A valine sits between a proline and an isoleucine in a loop of PurS, the phosphoribosylformylglycinamidine synthase subunit from Verrucomicrobiota that is our target. Its branched side chain is hydrophobic and can form no hydrogen bonds.

The target sequence is: MKITVFVTPKKNVLDPQGAAVGHAMHSLGFTSAANVRVGKTVEFEVEGQDTPEFRASLDKLCQDLLSNPVIEDFRYEIGA

The starting antibody Fv is: VH: QVQLQQSDAELVKPGASVKISCKASGYTFTDDNLHWVKQKPEQGLEWIGYILPKNGLTKYNEKFKGKATLTADKSSSTAYMQLNSLTSEDSAVYFCKMQGLHYWGQGTTLTVSS VL: DIVMTQSQKFMSTSLGNRVSVTCKASQNVDLYLAWFQQKPGQSPKTLIYSAINRFSGVPDRFTGSGSGTDFTLTINNVQSEDLAEYFCQQIGSQHPTFGGGTKLEIK

Computed backbone of the complex, before any changes:
Amino acid sequence: MKITVFVTPKKNVLDPQGAAVGHAMHSLGFTSAANVRVGKTVEFEVEGQDTPEFRASLDKLCQDLLSNPVIEDFRYEIGA
Amino acid sequence: QVQLQQSDAELVKPGASVKISCKASGYTFTDDNLHWVKQKPEQGLEWIGYILPKNGLTKYNEKFKGKATLTADKSSSTAYMQLNSLTSEDSAVYFCKMQGLHYWGQGTTLTVSS
Amino acid sequence: DIVMTQSQKFMSTSLGNRVSVTCKASQNVDLYLAWFQQKPGQSPKTLIYSAINRFSGVPDRFTGSGSGTDFTLTINNVQSEDLAEYFCQQIGSQHPTFGGGTKLEIK
């Protein structure tokens, strides 16, 4: 299975990279752009099947290793 | 308006358990994690742990493992903290707090008295 | 655990003055620091998040500065309603920790 995890900064957490991108977007005419967030994607492959037990393990991996849920949100997609 | 409404003050005997509630309104309950904080008089704030309401996963300050149990009920948008085997050291004000949206509950005073 | 140190437990000032509350982290926390105000008998209220951003409804006389390990909350033109205790908190790790607090008295 291919796993893609998306990790983004929470609302009301300063994201310096998002702020810099937002400033550049304004310079290019996107002056209504707001709340620009820059996140990360973690992609990997594992053997097995998409089961409720696997998703519980994946949730814990995201919580404990791939993100910091104090300041970040995560979501994932499971491919073939 | 985002609001966190906590349950009323509790007066309990040593050795008992208590369950403190924190009801959220004004936002989607599963969109943020919910933290619990302890405050004793003349002492600072102590982080107890958090819960992710979306999936029920928790993380605890090691000091509070076995003392506190965090749960959430998505259907009522309510988080709970159960404190077990109460002693006088557990007498404190307990707050729930949303981390990403920076709102605090009003606090729940727990008094453990013989 | 990341230890947050507020070296001044008590501060005293007069109306209209400027005061600075300091907070030092034992490890780099980047900008992941918040400041809270707590008045007697009340819950904490968020003043500053991400070290420098004022939370909604917070007067502009409150400013946050610093990054990494050294952070400052500055209160300009101190008002009588600023009588409170001020706490910092780091959230740069999965174990958030608070400073010990600084009580501000107004003469």

Numbering runs sequentially along each chain, following no antibody scheme, and the valine is target V70. All structures and changes in binding here come from computation rather than measurement. Each design is built on, and compared with, the best so far, called the working design.

## Design 1: The third loops

Heavy-chain L101I and light-chain P96V alter CDR-H3 and CDR-L3. The starting antibody has no reliable modelled position on the target, so neither old residue has known contacts. Predicted affinity falls, and the start remains the working design. The variant cannot be placed reliably either, leaving the decline unexplained.

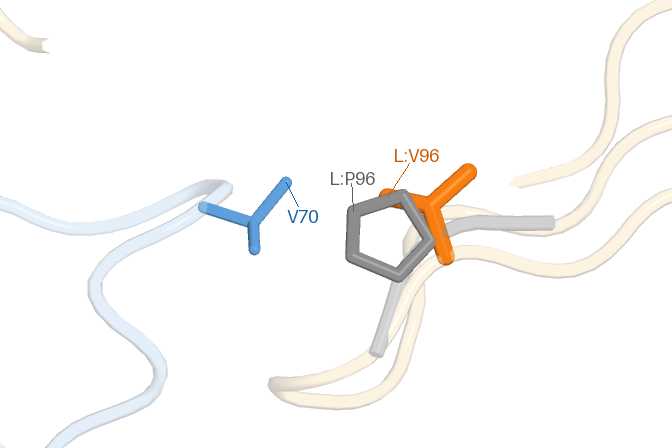
Light-chain P96V is shown near target V70, with the old side chain gray, the new one orange and target residues blue. Throughout, dashed lines are the polar contacts of just the one model drawn; some don't hold up in repeat predictions, and the text doesn't count them.

## Design 2: Heavy-chain position 55

Heavy-chain N55H replaces a CDR-H2 asparagine whose contacts are likewise unknown. Predicted affinity rises, and this becomes the working design. The complex now has a credible arrangement, with histidine against target F74 on a strand. Its flat ring probably offers the phenyl group more surface than an amide can.

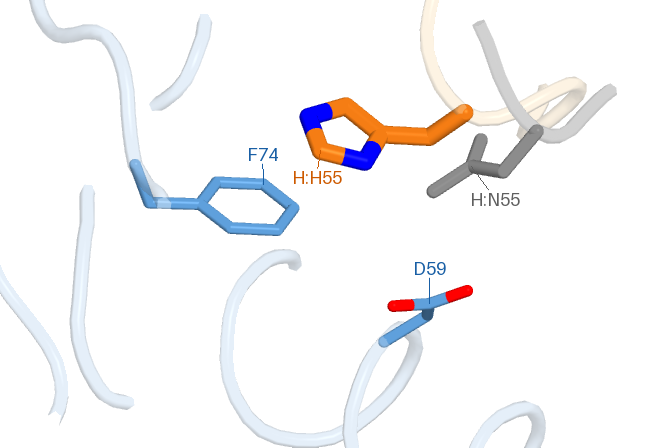
Heavy-chain N55H is shown with target D59 and F74.

## Design 3: Four contact residues

Heavy-chain Y50H/L57F/Q99L accompanies light-chain Q94G. Heavy-chain Y50 hydrogen-bonds to target Q63 and touches P69 and V70; heavy-chain L57 lies on target D59 and Q63, and heavy-chain Q99 on V70. Light-chain Q94 bonds to the target backbone at Q63, D64 and S67 and meets N68 and P69.

The design underperforms badly in silico and is dropped. No dependable arrangement survives. Removing two hydrogen-bonding side chains may contribute, but the four effects cannot be separated.

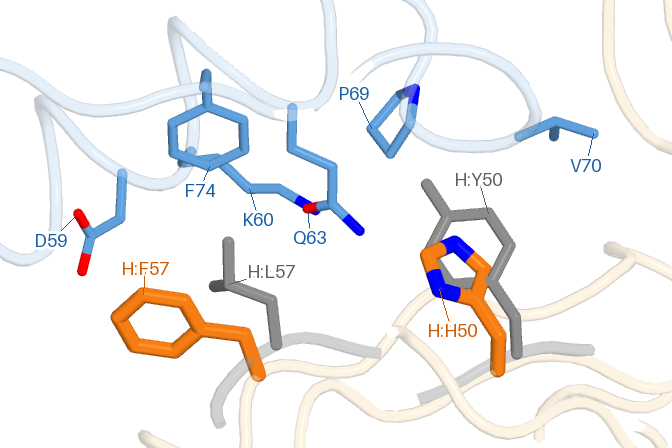
Heavy-chain Y50H/L57F is overlaid on the working design's pose beside target D59, K60, Q63, P69, V70 and F74.

## Design 4: CDR-H1 and CDR-L3

Heavy-chain N33S is paired with light-chain I91L. The asparagine hydrogen-bonds to target K10 and the P69 backbone, while the isoleucine touches target V70 and I71.

Predicted affinity increases, so both replacements carry forward. Serine retains only the P69 bond and leucine only the V70 contact; light-chain Q94 also loses its bond to the target D64 backbone. These losses do not explain the gain, though leucine, branching farther from the backbone, may fit more comfortably.

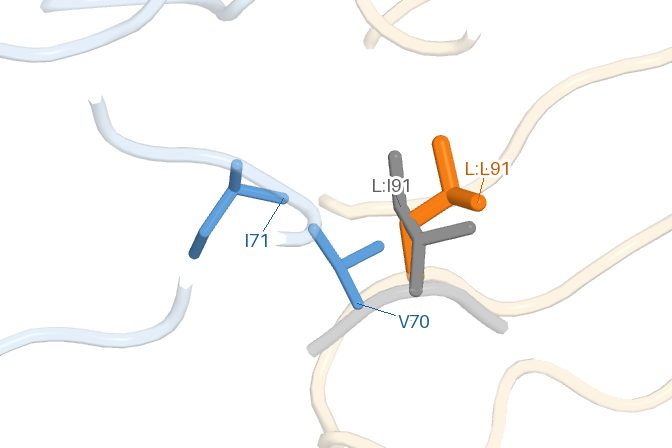
Light-chain I91L is shown with target V70 and I71.

## Design 5: CDR-H1 and CDR-H3

In heavy-chain T28D/G100A, the original threonine has no lasting target contact, and the glycine backbone hydrogen-bonds to target N12. Predicted affinity is essentially unchanged, and the working design stays.

Aspartate also makes no lasting contact, while alanine trades the N12 bond for packing on target K10. Heavy-chain S33 loses its bond to target P69, and heavy-chain L52 leaves target F74. The new packing may offset these losses.

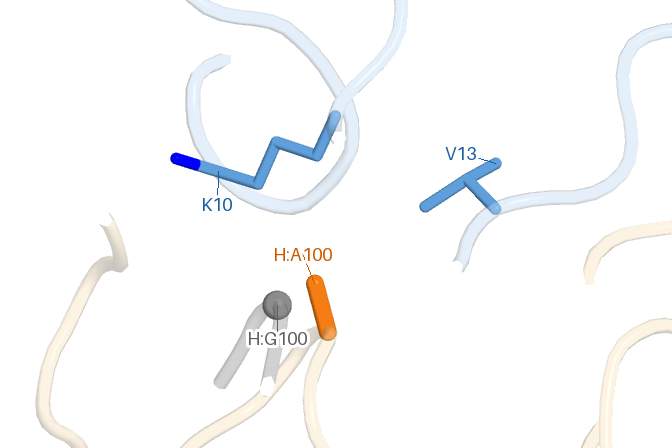
Heavy-chain G100A is shown with target K10 and V13.

## Design 6: Neighbors in CDR-H3

Heavy-chain Q99G/G100S replaces the glutamine resting on target V70 and the glycine bonded to target N12. Predicted affinity rises sharply, giving a new working design.

Glycine hardly reaches V70, and serine hydrogen-bonds to N12. Heavy-chain D31 gains a backbone bond to target K10, heavy-chain L101 meets target N12, and light-chain I52 meets target L14. Heavy-chain D32 loses its salt bridge to K10, and heavy-chain S33 and Y50 lose contacts with target P69. Removing bulk may let the antibody settle against the K10–L14 stretch, although both replacements could contribute.

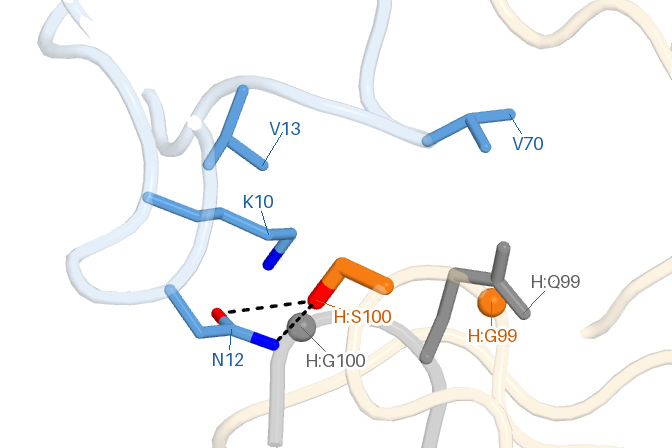
Heavy-chain Q99G/G100S is shown with target K10, N12, V13 and V70.

## Design 7: Position 55 again

Heavy-chain H55N restores asparagine where histidine lies against target F74. Predicted affinity drops steeply, so histidine stays. Asparagine only grazes F74, and heavy-chain Y50 loses its bond to target Q63. Together with design 2, this suggests that the ring helps seat CDR-H2.

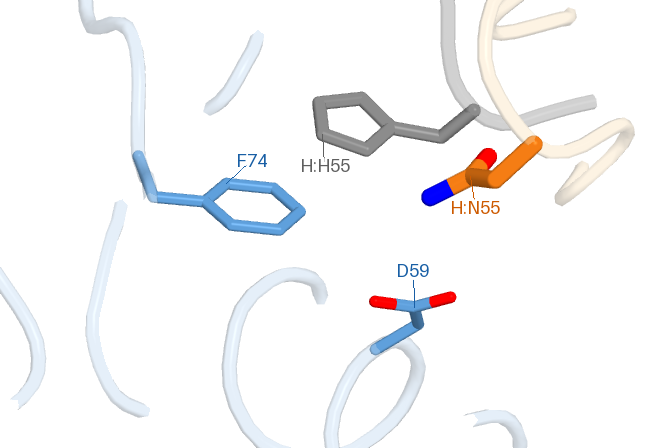
Heavy-chain H55N is shown with target D59 and F74.

## Design 8: Heavy-chain position 52

Heavy-chain L52V shortens a CDR-H2 side chain that rests on target P69. The result is a large decrease in predicted affinity, and leucine is retained. Valine scarcely contacts target Q63 or P69, and the bond from heavy-chain Y50 to Q63 disappears. Leucine's extra carbon apparently supplies the reach needed to cover the proline.

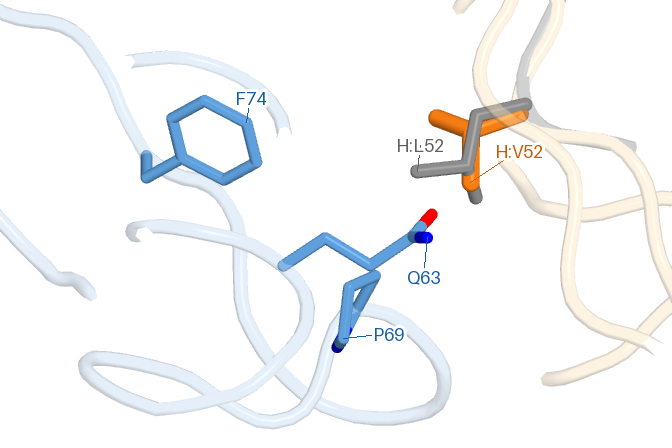
Heavy-chain L52V is shown with target Q63, P69 and F74.

## Design 9: Positions 58 and 99

Heavy-chain T58D/G99A changes a threonine whose backbone bonds to target Q63 and the glycine skimming target V70. This design underperforms in silico and is set aside.

Aspartate preserves the backbone bond, and alanine packs against V70. Heavy-chain S100 gains contact with target K10 and light-chain Y49 with target N12, but light-chain Q94 loses bonds to the target backbone at D64 and S67. The methyl may shift the fit, or the acidic target helix may repel aspartate.

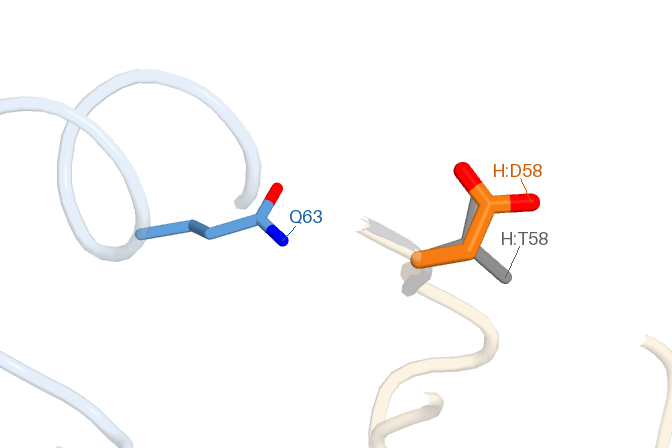
Heavy-chain T58D is shown with target Q63.

## Design 10: Ring residues and a serine

Heavy-chain H35Y/Y50S/H55W comes with light-chain S93L. Heavy-chain H35 and Y50 touch target V70, Y50 bonds to target Q63, and heavy-chain H55 meets target F74. Light-chain S93 brushes target N68 and V70.

Predicted affinity falls heavily, and nothing is kept. The antibody can no longer be placed with confidence. Enlarging three side chains while shrinking another plausibly spoils the fit.

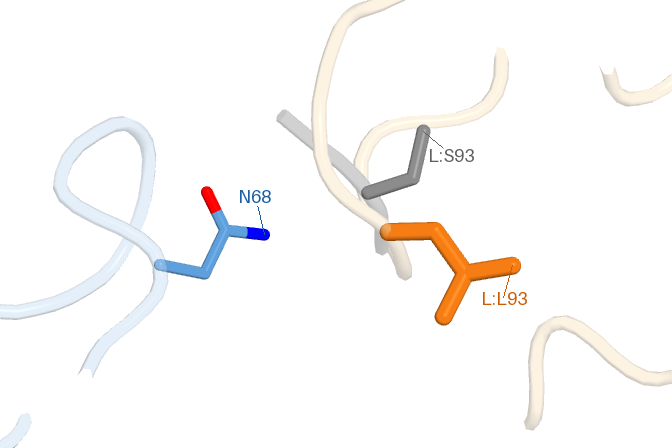
Light-chain S93L is overlaid on the working design's pose beside target N68.

## Design 11: Two original residues

Heavy-chain G99Q and light-chain L91I restore starting residues. The glycine has only a glancing contact with target V70, while the leucine packs on it and bonds through its backbone to target N68. Predicted affinity decreases greatly, and both replacements are rejected.

Glutamine, isoleucine and light-chain P96 all now touch V70, isoleucine reaches target I71, and heavy-chain S100 meets target K10. However, the N68 bond goes, as do contacts with target K10, L14 and D64 from heavy-chain D31, light-chain I52 and light-chain Q94, respectively. Crowding around V70 may displace the surrounding interface.

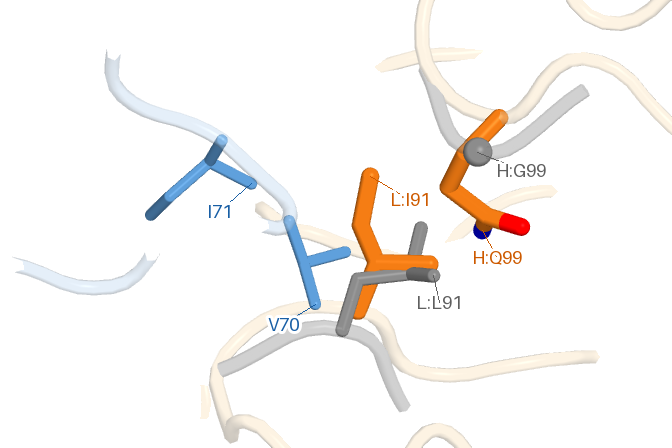
Heavy-chain G99Q and light-chain L91I are shown with target V70 and I71.

## Design 12: Two leucines

Heavy-chain L57Y and light-chain L91F introduce aromatic rings. The first leucine lies on target D59 and Q63; the second engages target N68 and V70. In silico, the pair underperforms by a wide margin and is discarded.

Both rings retain those contacts, phenylalanine adds target I71, and heavy-chain L52 meets Q63. Yet heavy-chain H55 leaves target F74, heavy-chain T58 loses its Q63 bond, and heavy-chain K59 loses its salt bridge to target D64. The added bulk probably dislodges CDR-H2.

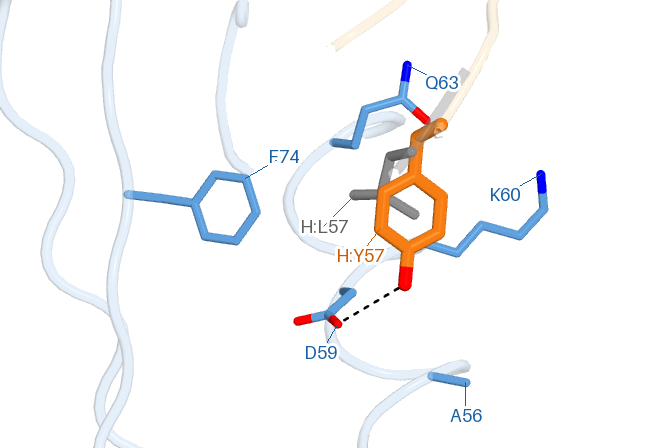
Heavy-chain L57Y is shown with target A56, D59, K60, Q63 and F74.

## Design 13: Across the light chain

The replacements are light-chain L31V/Y49T/N53L/G92A. L31 in CDR-L1 rests on target L14 and P16, while framework Y49, CDR-L2 N53 and CDR-L3 G92 only brush target N12, L14 and N68, respectively. Predicted affinity increases, and all four enter the working design.

Valine keeps both hydrophobic contacts, threonine has no persistent partner, and leucine still just grazes L14. Alanine gains a backbone bond to N68. Heavy-chain L57 reaches target K60, while light-chain Q94 loses its bond to the target D64 backbone. Alanine may steady its loop, but no replacement is tested alone.

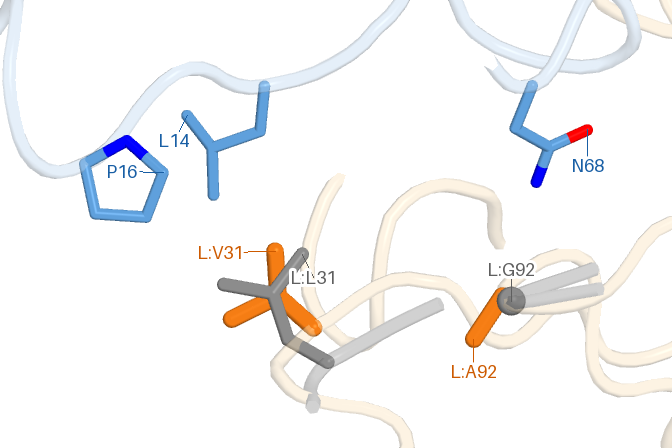
Light-chain L31V/G92A is shown with target L14, P16 and N68.

## Design 14: Heavy-chain position 99

Heavy-chain G99S adds a small polar side chain where glycine scarcely meets target V70. Predicted affinity falls, so glycine remains.

Serine packs on V70 and bonds to its backbone, and heavy-chain D32 regains its salt bridge to target K10. These added contacts do not explain the decline. Since designs carrying alanine or glutamine here also lose to glycine, the loop may need its flexibility or small size.

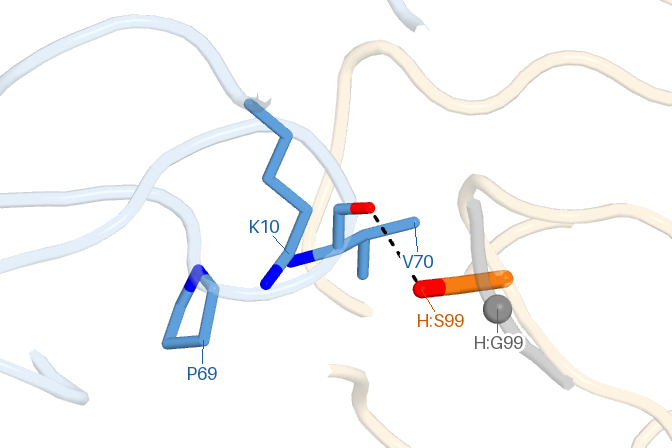
Heavy-chain G99S is shown with target K10, P69 and V70.

## Design 15: Three heavy-chain loops

Heavy-chain S33G/Y50R/L57I/L101Q changes four positions. S33 brushes target P69 and V70, Y50 engages target Q63 and V70, L57 covers target D59, K60 and Q63, and L101 rests on target N12. Predicted affinity decreases sharply, leaving the working design in place.

Glycine makes no lasting contact, arginine keeps the Q63 bond but loses V70, isoleucine loses K60, and glutamine hardly reaches N12. Poorer packing across several sites is the likely cost.

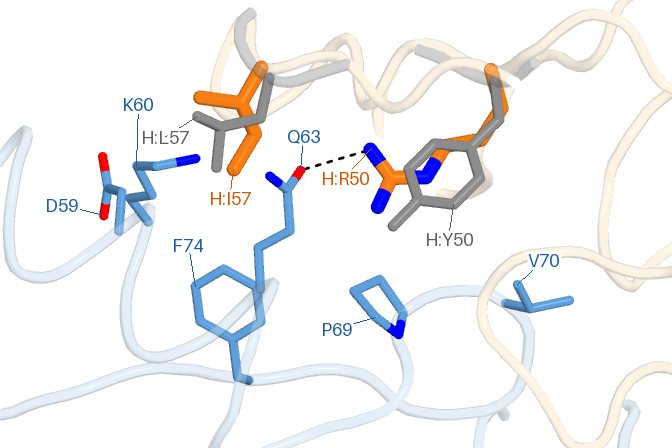
Heavy-chain Y50R/L57I is shown with target D59, K60, Q63, P69, V70 and F74.

## Design 16: Two charged residues

Heavy-chain D32P/K59R replaces an aspartate grazing target K10 and V70 and the lysine paired with target D64. The design underperforms in silico and is not retained.

Arginine keeps the salt bridge and proline skims K10, but heavy-chain Y50 loses its bond to target Q63. Either proline's rigidity or arginine's broader tip could disturb the fit.

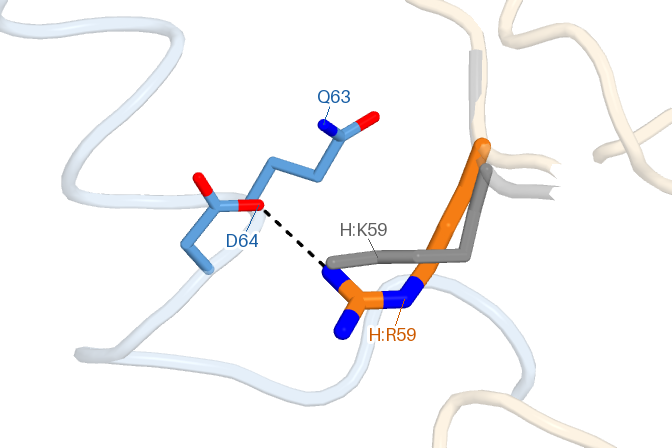
Heavy-chain K59R is shown with target Q63 and D64.

## Design 17: Positions 32 and 58

Heavy-chain D32L/T58N changes that same aspartate, near target K10 and V70, and the threonine whose backbone bonds to target Q63. Predicted affinity decreases, and the working design stands.

Leucine finds no stable partner, asparagine preserves the bond, and heavy-chain L57 leaves target K60. Losing the negative charge near K10 may matter, as may threonine's influence on loop shape.

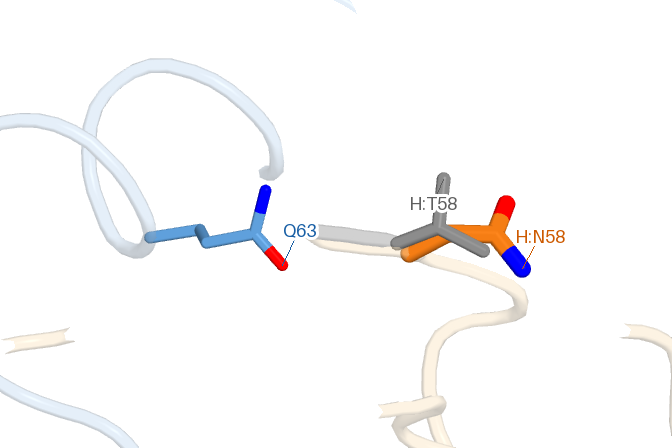
Heavy-chain T58N is shown with target Q63.

## Design 18: Both chains

Heavy-chain H55N/L101K joins light-chain V31L/L91F. Heavy-chain H55 touches target D59 and F74, and heavy-chain L101 target N12. Light-chain V31 covers target L14 and P16, while light-chain L91 engages target N68 and V70. Predicted affinity falls steeply, and the replacements are dropped.

Asparagine and the new leucine barely reach their partners. Lysine keeps N12, and phenylalanine keeps V70 but trades the N68 bond for target I71. Heavy-chain S100 gains bonds to N12 and heavy-chain L52 meets target Q63, yet heavy-chain Y50 and K59 lose their links to target Q63 and D64. H55N, costly by itself in design 7, probably contributes.

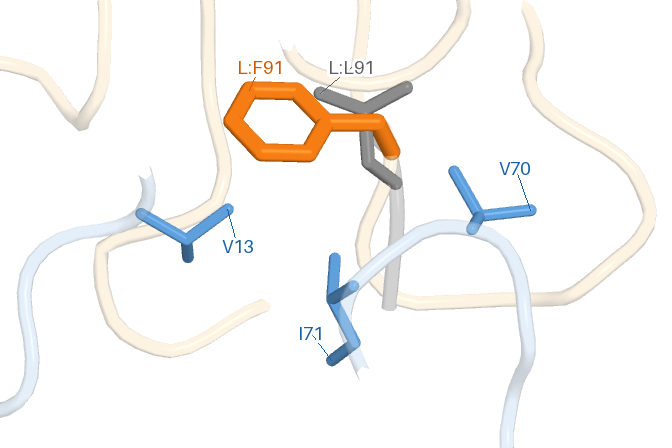
Light-chain L91F is shown with target V13, V70 and I71.

## What the predictions favor

Design 13 is the best overall, with a confidently modelled interface and much higher predicted affinity than the start. It carries heavy-chain N33S/N55H/Q99G/G100S and light-chain L31V/Y49T/N53L/I91L/G92A.

Its sequence is: VH: QVQLQQSDAELVKPGASVKISCKASGYTFTDDSLHWVKQKPEQGLEWIGYILPKHGLTKYNEKFKGKATLTADKSSSTAYMQLNSLTSEDSAVYFCKMGSLHYWGQGTTLTVSS VL: DIVMTQSQKFMSTSLGNRVSVTCKASQNVDVYLAWFQQKPGQSPKTLITSAILRFSGVPDRFTGSGSGTDFTLTINNVQSEDLAEYFCQQLASQHPTFGGGTKLEIK

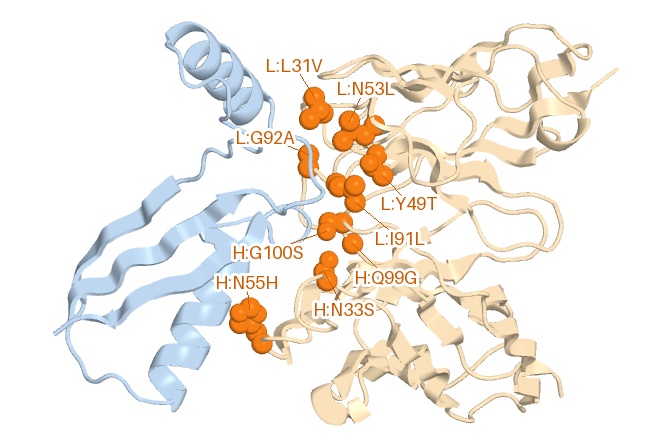
The final complex shows the target in pale blue, the binder in pale orange and side chains differing from the start as orange spheres.

Around target P69 and V70, the predictions favor close packing without excess bulk: heavy-chain H35, Y50 and L52, with light-chain L91 and Q94. Single replacements support leucine at heavy-chain 52, glycine at heavy-chain 99 and, against target F74, histidine at heavy-chain 55.

Other preferences are less certain, because they rest on grouped replacements or modelled contacts. Along the target helix, they include leucine at heavy-chain 57, hydrogen bonds to Q63 from heavy-chain Y50 and T58 and light-chain Q94, and a positive charge at heavy-chain 59 facing D64. Target N68 takes backbone bonds from light-chain L91 and A92. Target V13, L14 and P16 suit the hydrophobic surfaces of light-chain V31, Y32 and I52, while heavy-chain D31 and L101 hold target K10 and N12.

The predictions argue against shortening heavy-chain L52, trading the ring at heavy-chain 55 for an amide, or adding a side chain at heavy-chain 99. Designs with aromatic rings at heavy-chain 57 or light-chain 91 also fare poorly. An extra contact with this target is no guarantee of higher predicted affinity, especially when it costs the surrounding hydrogen bonds.